Shaping an antibody against a bacterial N-acetyltransferase domain

A tryptophan at the end of a helix, just ahead of a loop of asparagine, isoleucine and proline, is the landmark of this binding site. It belongs to our target, a bacterial N-acetyltransferase domain-containing protein, and the binder is an antibody Fv.

The target sequence: MNYKIIRLTDNPALKEQAAQWFHEKWNIPLAAYMESMEACLTDKSPVPQWYLAIENNRIIGGLGVIENDFHNRKDLTPNVCAVYIEQDKRGNGIAGALLDYVCADMKEKGIDALYLLTDHTAFYERYGWEFFCMVQGDGEPELSRMYVHRG

The starting design: VH: QVQLPESGPRLVKPSETLSLTCSVSGESINSKDDYWTWIRQHPGKGLEWIGNIHYSGITDYSPSLKTRLTISIDTSKNQFYLRLNSATAADTAVYYCARLERKIHSWSSIRIQMDVWGQGTTVTVSS VL: DIVMTQSPLSLPVTPGEPASISCRSSQSLVTGGGNNFLDWYLQKPGQSPQLLIYLASNRDSGVPDRFSGSGSGTYFTLKISRVEAEDVGVYYCMQNLDVPWTFGQGTKVEIK

Predicted structure:
């Protein structure tokens, strides 16, 4: 595998391609990704930030770091969101590499704790994440599992 | 409790404009998560999506109707409207308005559904 | 346009017995993230449609657990584990992945 992990802030020309890629994976409106990515490029804050794994000009994986992933615990910030690896590239450690990169990047910026919502119960533990608590999604009756990574 | 009564003429002559109003009660039409939707059901047949509008004015139209179709919104009256020009007998149907919840649940999850429906109004296009 | 095809179109049932309705789409309804953009609606006699199942397998609030949805990609199933008299009506699948959003033809469920 010969791929690079990049930050959108360092690669602003990729904004439209990245937004389209996440839209295709999750069906969240393109405008929502574009708005967050524009904030990434224009704000002086380390958050939001979007990260991509790129091989031969193809996005093969990605995730975002945002203030809040649509839940009631505003104090549990920032959140890693939208983690995705292309199916043909899974099993090669790319998700772990993305998560490690993000944790290191955020730690360099003074952010020691990252939070993540997931339904997975054994995946993120392999990369140093621990179950933290249940949180309530905005406008949802069901609770979701929140994990934390401390750096 | 949200309610969506439809109103308008029950008989429309061919080539004239079919016009309907949906009055929203129990909720403000200014909800950022909701779209306001028209659906129709032809006699003895199934459901056909017509289009939706957001309070910001953004619309989605069925491509087969797009050239004749206008959906509009008046937030001050808490109403949205269907206008279908050049009506034909093929436009005879029960017309429903519905609330379309397009709620981003997370950056990897969206819920899209018509969770509240009006009672329907029958429109006949006939000479 | 994505064509939605339901089978059967008519389903006479005996109360207390199971029922199954299938829905096939002309294109895949699953995104890369694994979600299937397929809903099930019930229109009871003389009523407006009501949501039963969203994202292929999730029951809407207040829907009895005798209703279940399954499937992925192009083939989906709605099951009623034990049919009750109030379950009569026309069942529709609908895809909400691509505009225009399209419905199946409907399956009329009635007591025989």
């Amino acid at each position: 595998m010969n791929y690079k992990i990049i930050r959108l802030t360092d690669n602003p020309a990729l904004k439209e391609q990245a937004a389209q890629w996440f839209h295709e994976k999750w069906n969240i409106p393109l405008a929502a990704y574009m708005e967050s990515m524009e904030a990434c490029l224009t704000d002086k804050s380390p958050v939001p930030q979007w990260y991509l794994a790129i091989e031969n000009n193809r996005i093969i994986g990605g995730l975002g770091v945002i203030e809040n992933d649509f839940h009631n615990r505003k104090d549990l910030t920032p959140n890693v969101c939208a983690v995705y690896i292309e199916q043909d590239k899974r099993g090669n450690g790319i998700a772990g590499a993305l998560l490690d990169y993000v944790c290191a990047d955020m730690k360099e910026k003074g952010i020691d704790a990252l939070y993540l919502l997931t339904d997975h119960t054994a995946f993120y533990e392999r990369y140093g994440w621990e179950f933290f608590c249940m949180v309530q999604g905005d406008g949802e009756p069901e609770l979701s599992r929140m994990y934390v990574h401390r750096g | 409790q949200v309610q969506l009564p439809e109103s308008g003429p029950r008989l429309v002559k061919p080539s004239e404009t079919l016009s309907l109003t949906c009055s929203v009660s129990g909720e403000s039409i200014n909800s950022k998560d909701d779209y306001w939707t028209w659906i129709r059901q032809h006699p003895g047949k199934g459901l056909e999506w017509i289009g939706n509008i957001h309070y910001s004015g953004i619309t989605d139209y069925s491509p087969s109707l797009k050239t004749r179709l206008t959906i509009s919104i008046d937030t001050s009256k808490n109403q949205f409207y269907l206008r279908l020009n050049s009506a034909t007998a093929a436009d005879t149907a029960v017309y429903y308005c519905a609330r379309l919840e397009r709620k981003i649940h997370s950056w990897s999850s969206i819920r899209i559904q018509m969770d509240v429906w009006g009672q329907g109004t029958t429109v006949t296009v006939s000479s | 346009d994505i064509v939605m095809t339901q089978s059967p179109l008519s389903l006479p049932v005996t109360p207390g017995e199971p029922a199954s309705i299938s829905c096939r789409s002309s294109q895949s309804l699953v995104t890369g993230g694994g979600n299937n953009f397929l809903d099930w609606y019930l229109q009871k006699p003389g009523q407006s449609p009501q949501l039963l199942i969203y994202l292929a397998s999730n029951r809407d609030s207040g829907v009895p657990d005798r209703f279940s949805g399954s499937g992925s990609g192009t083939y989906f199933t709605l099951k009623i584990s034990r049919v009750e008299a109030e379950d009569v009506g026309v069942y529709y699948c609908m895809q909400n992945l691509d505009v225009p959003w399209t419905f199946g033809q409907g399956t009329k469920v009635e007591i025989k």

HC and LC mark the antibody's heavy and light chains, each numbered sequentially rather than by an antibody scheme. Every structure and every effect on binding here is a prediction model's educated guess, and none is a measurement.

At the start, HC W107 in CDR-H3 nestles among target A32, Y33, S36, W50, I66, F70 and C81, while its backbone hydrogen-bonds to target Y33 and D69. HC I104 and HC I110 cover the target loop from N27 to P29, and HC S108 rests against that landmark tryptophan, target W26. CDR-L1 adds hydrogen bonds to target Y84 and the backbone of target K25.

1. What happens with HC R102F, which puts an aromatic ring in place of a CDR-H3 arginine that has no consistent target contact? The variant ranks worse than the starting design, which remains the current lead. The ring lies against target P29, HC W107 reaches target I28, and the backbone of LC N96 bonds to target N27, but LC G33 loses its backbone hydrogen bond with target K25. Evidently, added contacts need not add up to a better interface.

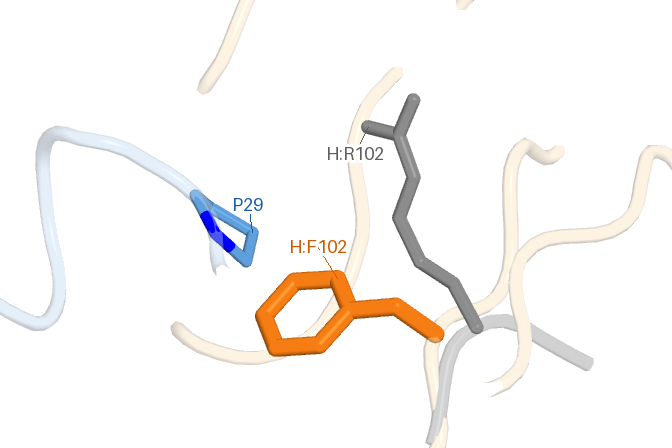
HC R102F is shown beside target P29, with the old side chain in gray, the new one in orange and the target in blue. These views use one predicted model apiece and draw its polar contacts as dashes; the text goes by what most predictions agree on, which may be fewer bonds.

2. How much does one carbon matter in HC I110V, which shortens the CDR-H3 side chain lying on target N27, I28 and P29? The modelled interaction gets much weaker, and the mutation is set aside. The antibody can no longer be placed reliably on the target. Thinner coverage of the loop might be responsible in this sequence, but there are no dependable contacts to check that against.

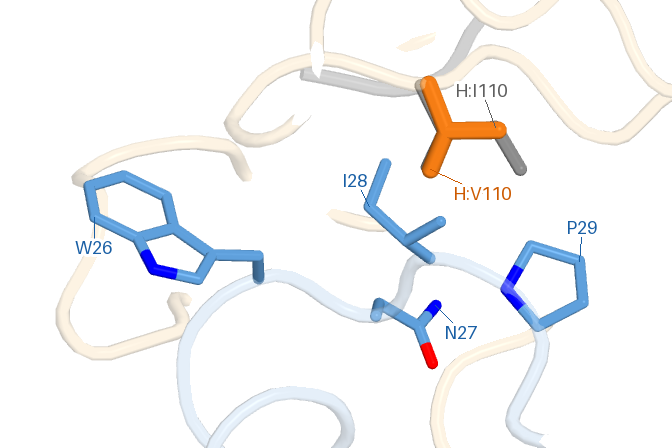
HC I110V is shown with target W26, N27, I28 and P29.

3. What should we expect from HC D60E, which lengthens an acidic CDR-H2 residue that has no lasting contact with the target? This variant is expected to be a stronger binder and becomes the current lead. The glutamate has no steady partner either, but elsewhere HC W107 gains target I28, and LC T31 trades its hydrogen bond to target K25 for packing against target W26. The backbone-to-backbone bond with target K25 passes from LC G33 to LC G32. The benefit is presumably indirect, and the contacts do not reveal how it arises.

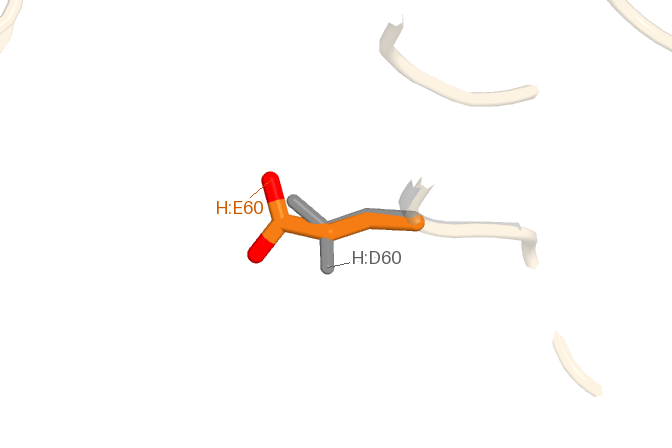
HC D60E is shown with the old binder laid onto the new pose and no target residue near enough to draw.

4. How does a tyrosine fare in HC I112Y, replacing a CDR-H3 isoleucine that only grazes target N27? It is far inferior by the score, so the current lead stands. No trustworthy pose emerges. Since the isoleucine does so little against the target, its job may be to support the shape of CDR-H3.

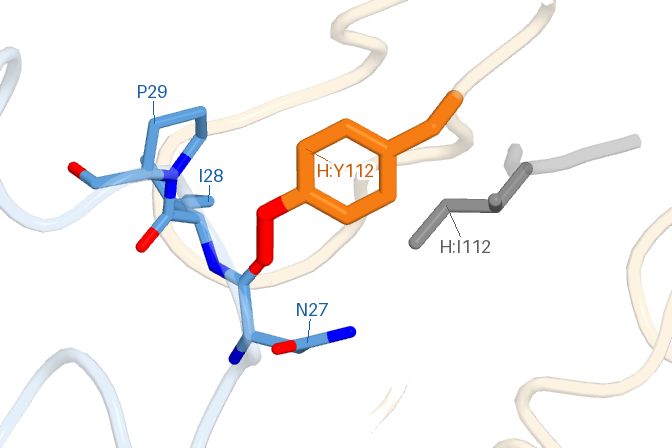
HC I112Y is shown with target N27, I28 and P29.

5. What if HC I112Q makes that light contact with target N27 polar, while LC G32R replaces the CDR-L1 glycine whose backbone bonds to target K25? The pair ranks far worse and is dropped. The placement of the antibody is again uncertain. Glutamine may support CDR-H3 poorly, or arginine may crowd the close approach of CDR-L1, and this variant cannot separate the two.

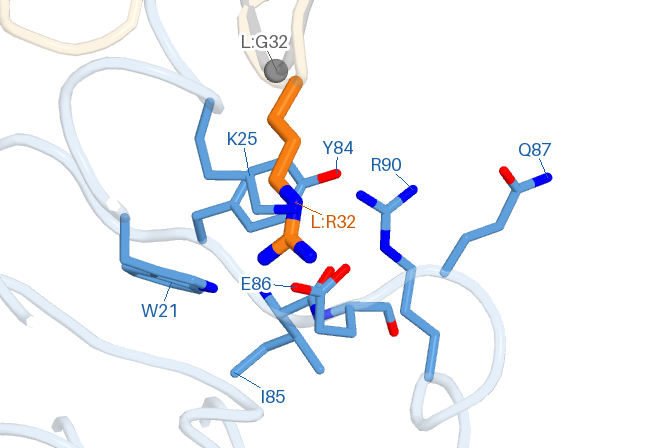
LC G32R is shown with the variant laid onto the earlier design's pose, near target residues including W21, K25, Y84 and E86.

6. What comes of combining HC S108N, at the serine resting on target W26, with LC G33R, at a glycine that just brushes the same tryptophan? The variant is expected to be a much weaker binder, and neither mutation is kept. HC N108 still meets target W26, LC R33 forms a salt bridge with target D119, and HC Y35 gains target P29. However, LC T31 comes off target W26. Larger residues may disturb the fit around the tryptophan by more than a salt bridge can repay.

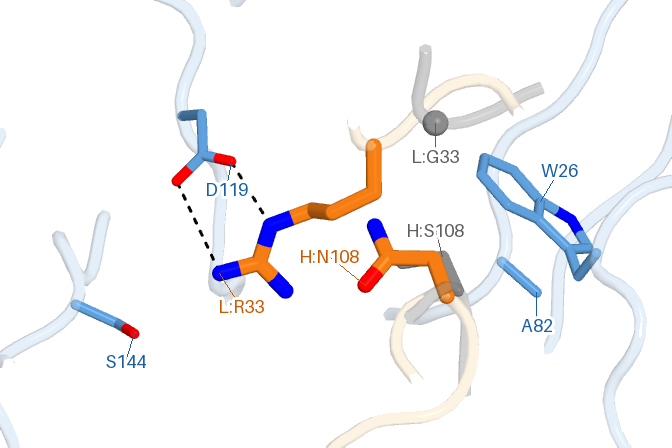
HC S108N and LC G33R are shown with target W26, A82, D119 and S144.

7. How does CDR-H3 respond to HC K103G and HC S109F, where the old residues lightly touch target D138 and I28, respectively? The modelled interaction gets far weaker, leaving the current lead in place. The glycine holds no contact, and the phenylalanine only skims target I28 and E140. HC H105 loses its packing against target E140, and CDR-L1 returns to its starting bonds with target K25, giving up its packing on target W26. Added flexibility, added bulk or both may have shifted the loop.

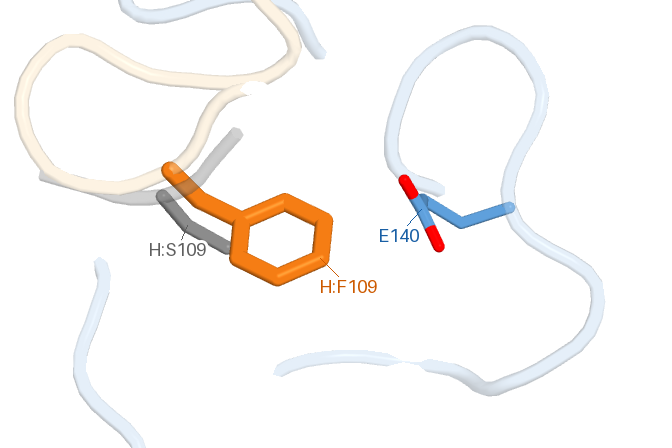
HC S109F is shown with target E140.

8. What about HC H105I, replacing a histidine that both hydrogen-bonds to and lies against target E140, together with another try of HC I110V, whose isoleucine now covers target I28 and P29? The variant is superior by the score, and both mutations enter the current lead. HC I105 stays against target E140, and HC V110 keeps target I28. HC R111 gains a salt bridge to target E140, while HC W107 loses its backbone bond to target Y33. The salt bridge may contribute, but neither mutation can be credited alone. The same valine fares badly in variant 2, without HC E60 and HC I105, so its effect appears to depend on context.

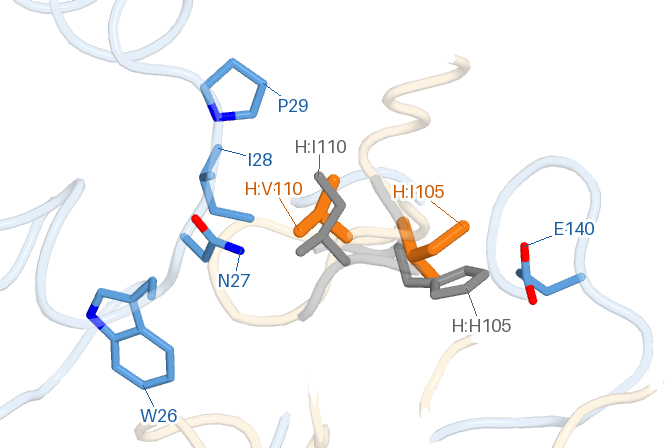
HC I110V and HC H105I are shown with target W26, N27, I28, P29 and E140.

9. Where do we land with HC S108D, which gives a charge to the residue against target W26, plus HC I112F, at the isoleucine grazing target N27? The variant ranks far below the current lead and is discarded. It yields no reliable complex. Burying a carboxylate beside a tryptophan is generally costly, and an aromatic ring at HC 112 recalls variant 4, so either could be responsible.

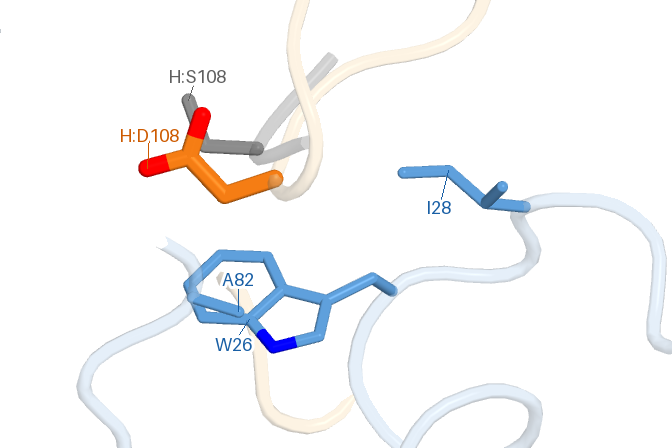
HC S108D is shown with target W26, I28 and A82.

10. What do two neighboring tyrosines bring, with HC R111Y replacing the salt-bridge partner of target E140 and HC I112Y replacing the slight contact with target N27? The variant is expected to be a far weaker binder, and the current lead is unchanged. Its pose is too uncertain to read. Tyrosine cannot form that salt bridge, but HC I112Y is already damaging alone, so the arginine's own worth remains open.

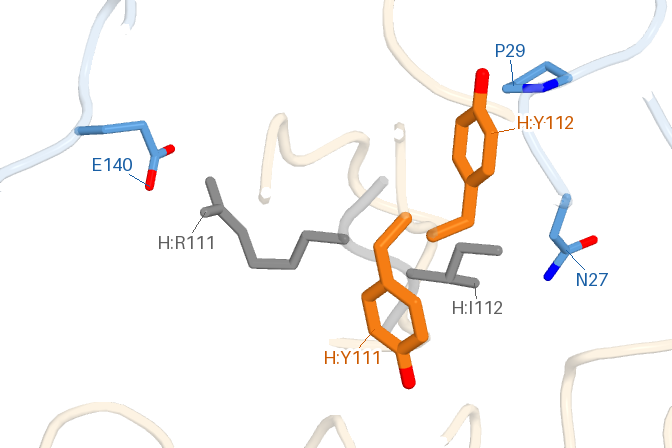
HC I112Y and HC R111Y are shown with target N27, P29 and E140, with the variant laid onto the earlier design's pose.

11. What happens outside CDR-H3 when HC I58Y replaces a CDR-H2 residue that hardly reaches target A31, and LC D98R reverses the charge of a CDR-L3 residue with no stable contact? The modelled interaction gets stronger, and both mutations are carried forward. HC Y58 now sits against target A31, while LC R98 lies along target E24 and hydrogen-bonds to its backbone. Both longer side chains seem to span gaps, and a positive residue plausibly suits the neighborhood of a glutamate. How the gain divides between them is unknown.

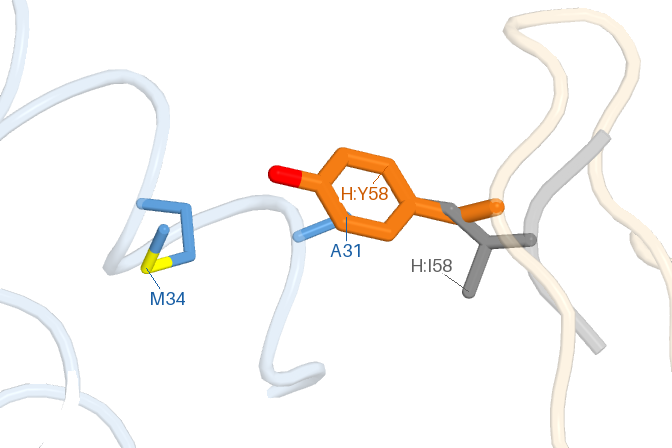
HC I58Y is shown with target A31 and M34.

12. How do rings on either side of HC W107 fare, with HC S106H at a serine brushing target I28, D69 and F70, and HC S108F at the serine on target W26? The variant is far inferior by the score and is not kept. HC H106 bonds to the backbone of target D69, both rings reach target L117, HC F108 retains target W26, and HC Y35 meets target P29. These gains do not explain the result, although strain in a closely fitted loop is one possibility.

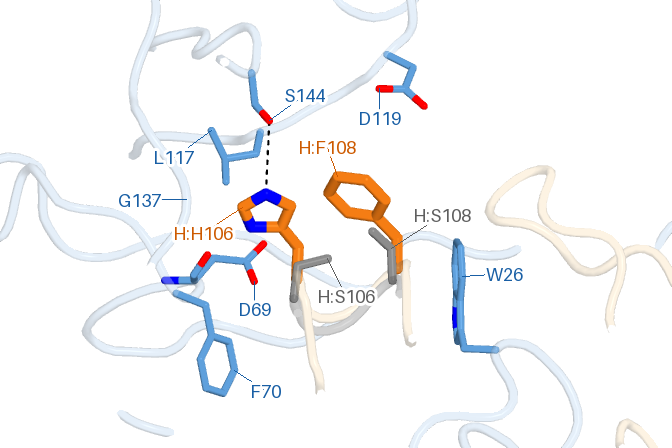
HC S106H and HC S108F are shown among target residues including W26, D69, F70 and L117.

13. What follows in CDR-L1 from LC G33V, at the glycine skimming target W26, and LC F37L, at the ring resting on target N27? The variant ranks far worse, so the current lead stays. No dependable binding arrangement is predicted. A branched valine may restrict the loop's backbone, or leucine may fail to replace the flat aromatic face.

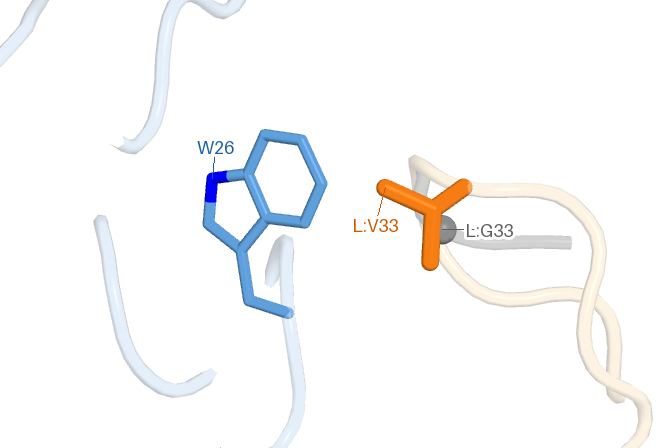
LC G33V is shown beside target W26, with the variant laid onto the earlier design's pose.

14. And what does LC G33N do alone, at that same glycine at the edge of target W26? The variant ranks about the same, and the current lead keeps its glycine. Asparagine touches the tryptophan just as lightly. HC W107 regains its backbone bond to target Y33 while LC G32 loses its bond with target K25, and these changes may cancel. Glycine is therefore not strictly required at LC 33.

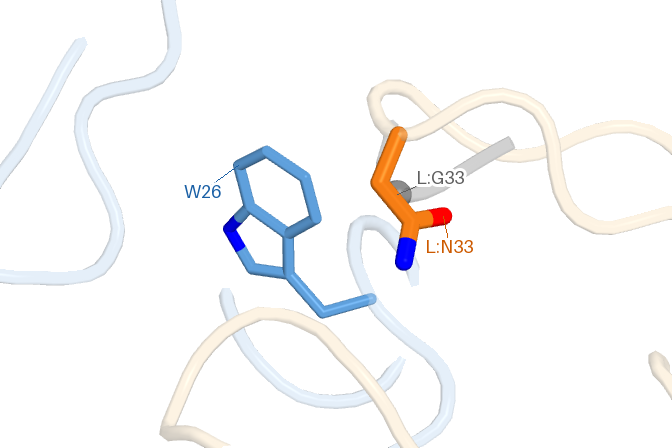
LC G33N is shown beside target W26.

The best design overall is variant 11, which carries HC I58Y, HC D60E, HC H105I, HC I110V and LC D98R. It ranks far better than the start, and its interface is predicted with confidence.

Its sequence: VH: QVQLPESGPRLVKPSETLSLTCSVSGESINSKDDYWTWIRQHPGKGLEWIGNIHYSGYTEYSPSLKTRLTISIDTSKNQFYLRLNSATAADTAVYYCARLERKIISWSSVRIQMDVWGQGTTVTVSS VL: DIVMTQSPLSLPVTPGEPASISCRSSQSLVTGGGNNFLDWYLQKPGQSPQLLIYLASNRDSGVPDRFSGSGSGTYFTLKISRVEAEDVGVYYCMQNLRVPWTFGQGTKVEIK

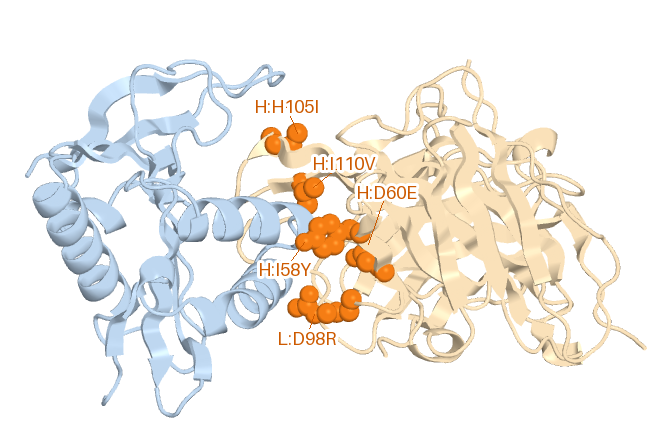
The whole final complex is shown with the target in pale blue, the binder in pale orange and the side chains that differ from the start as orange spheres.

So what does this target want from a binder? The predictions favor designs with a large aromatic at HC 107, seated among target Y33, W50, I66 and F70 and bonded through its backbone to target D69, though no variant tests a replacement. The target's I28 and P29 take nonpolar cover from HC I104, helped by HC V110 and HC R102. Target N27 is held by HC V110, LC F37, LC L97 and the backbone of LC N96. Around target W26 and K25, the favored residues are small: HC S108, LC T31 and LC G32.

At the margins, the predictions favor glutamate at HC 60, isoleucine at HC 105 against target E140 together with valine at HC 110, and tyrosine at HC 58 on target A31 together with arginine at LC 98 on target E24. They argue against replacing HC I112, despite its slight contact, against phenylalanine at HC 102, and against shortening HC I110 as a lone change to the starting design. Less certainly, because these mutations come in pairs, they disfavor bulk or charge at the serines around HC W107 and the loss of LC G32 or LC F37. New contacts appear most useful when they extend the interface and leave the fit of its central loops intact.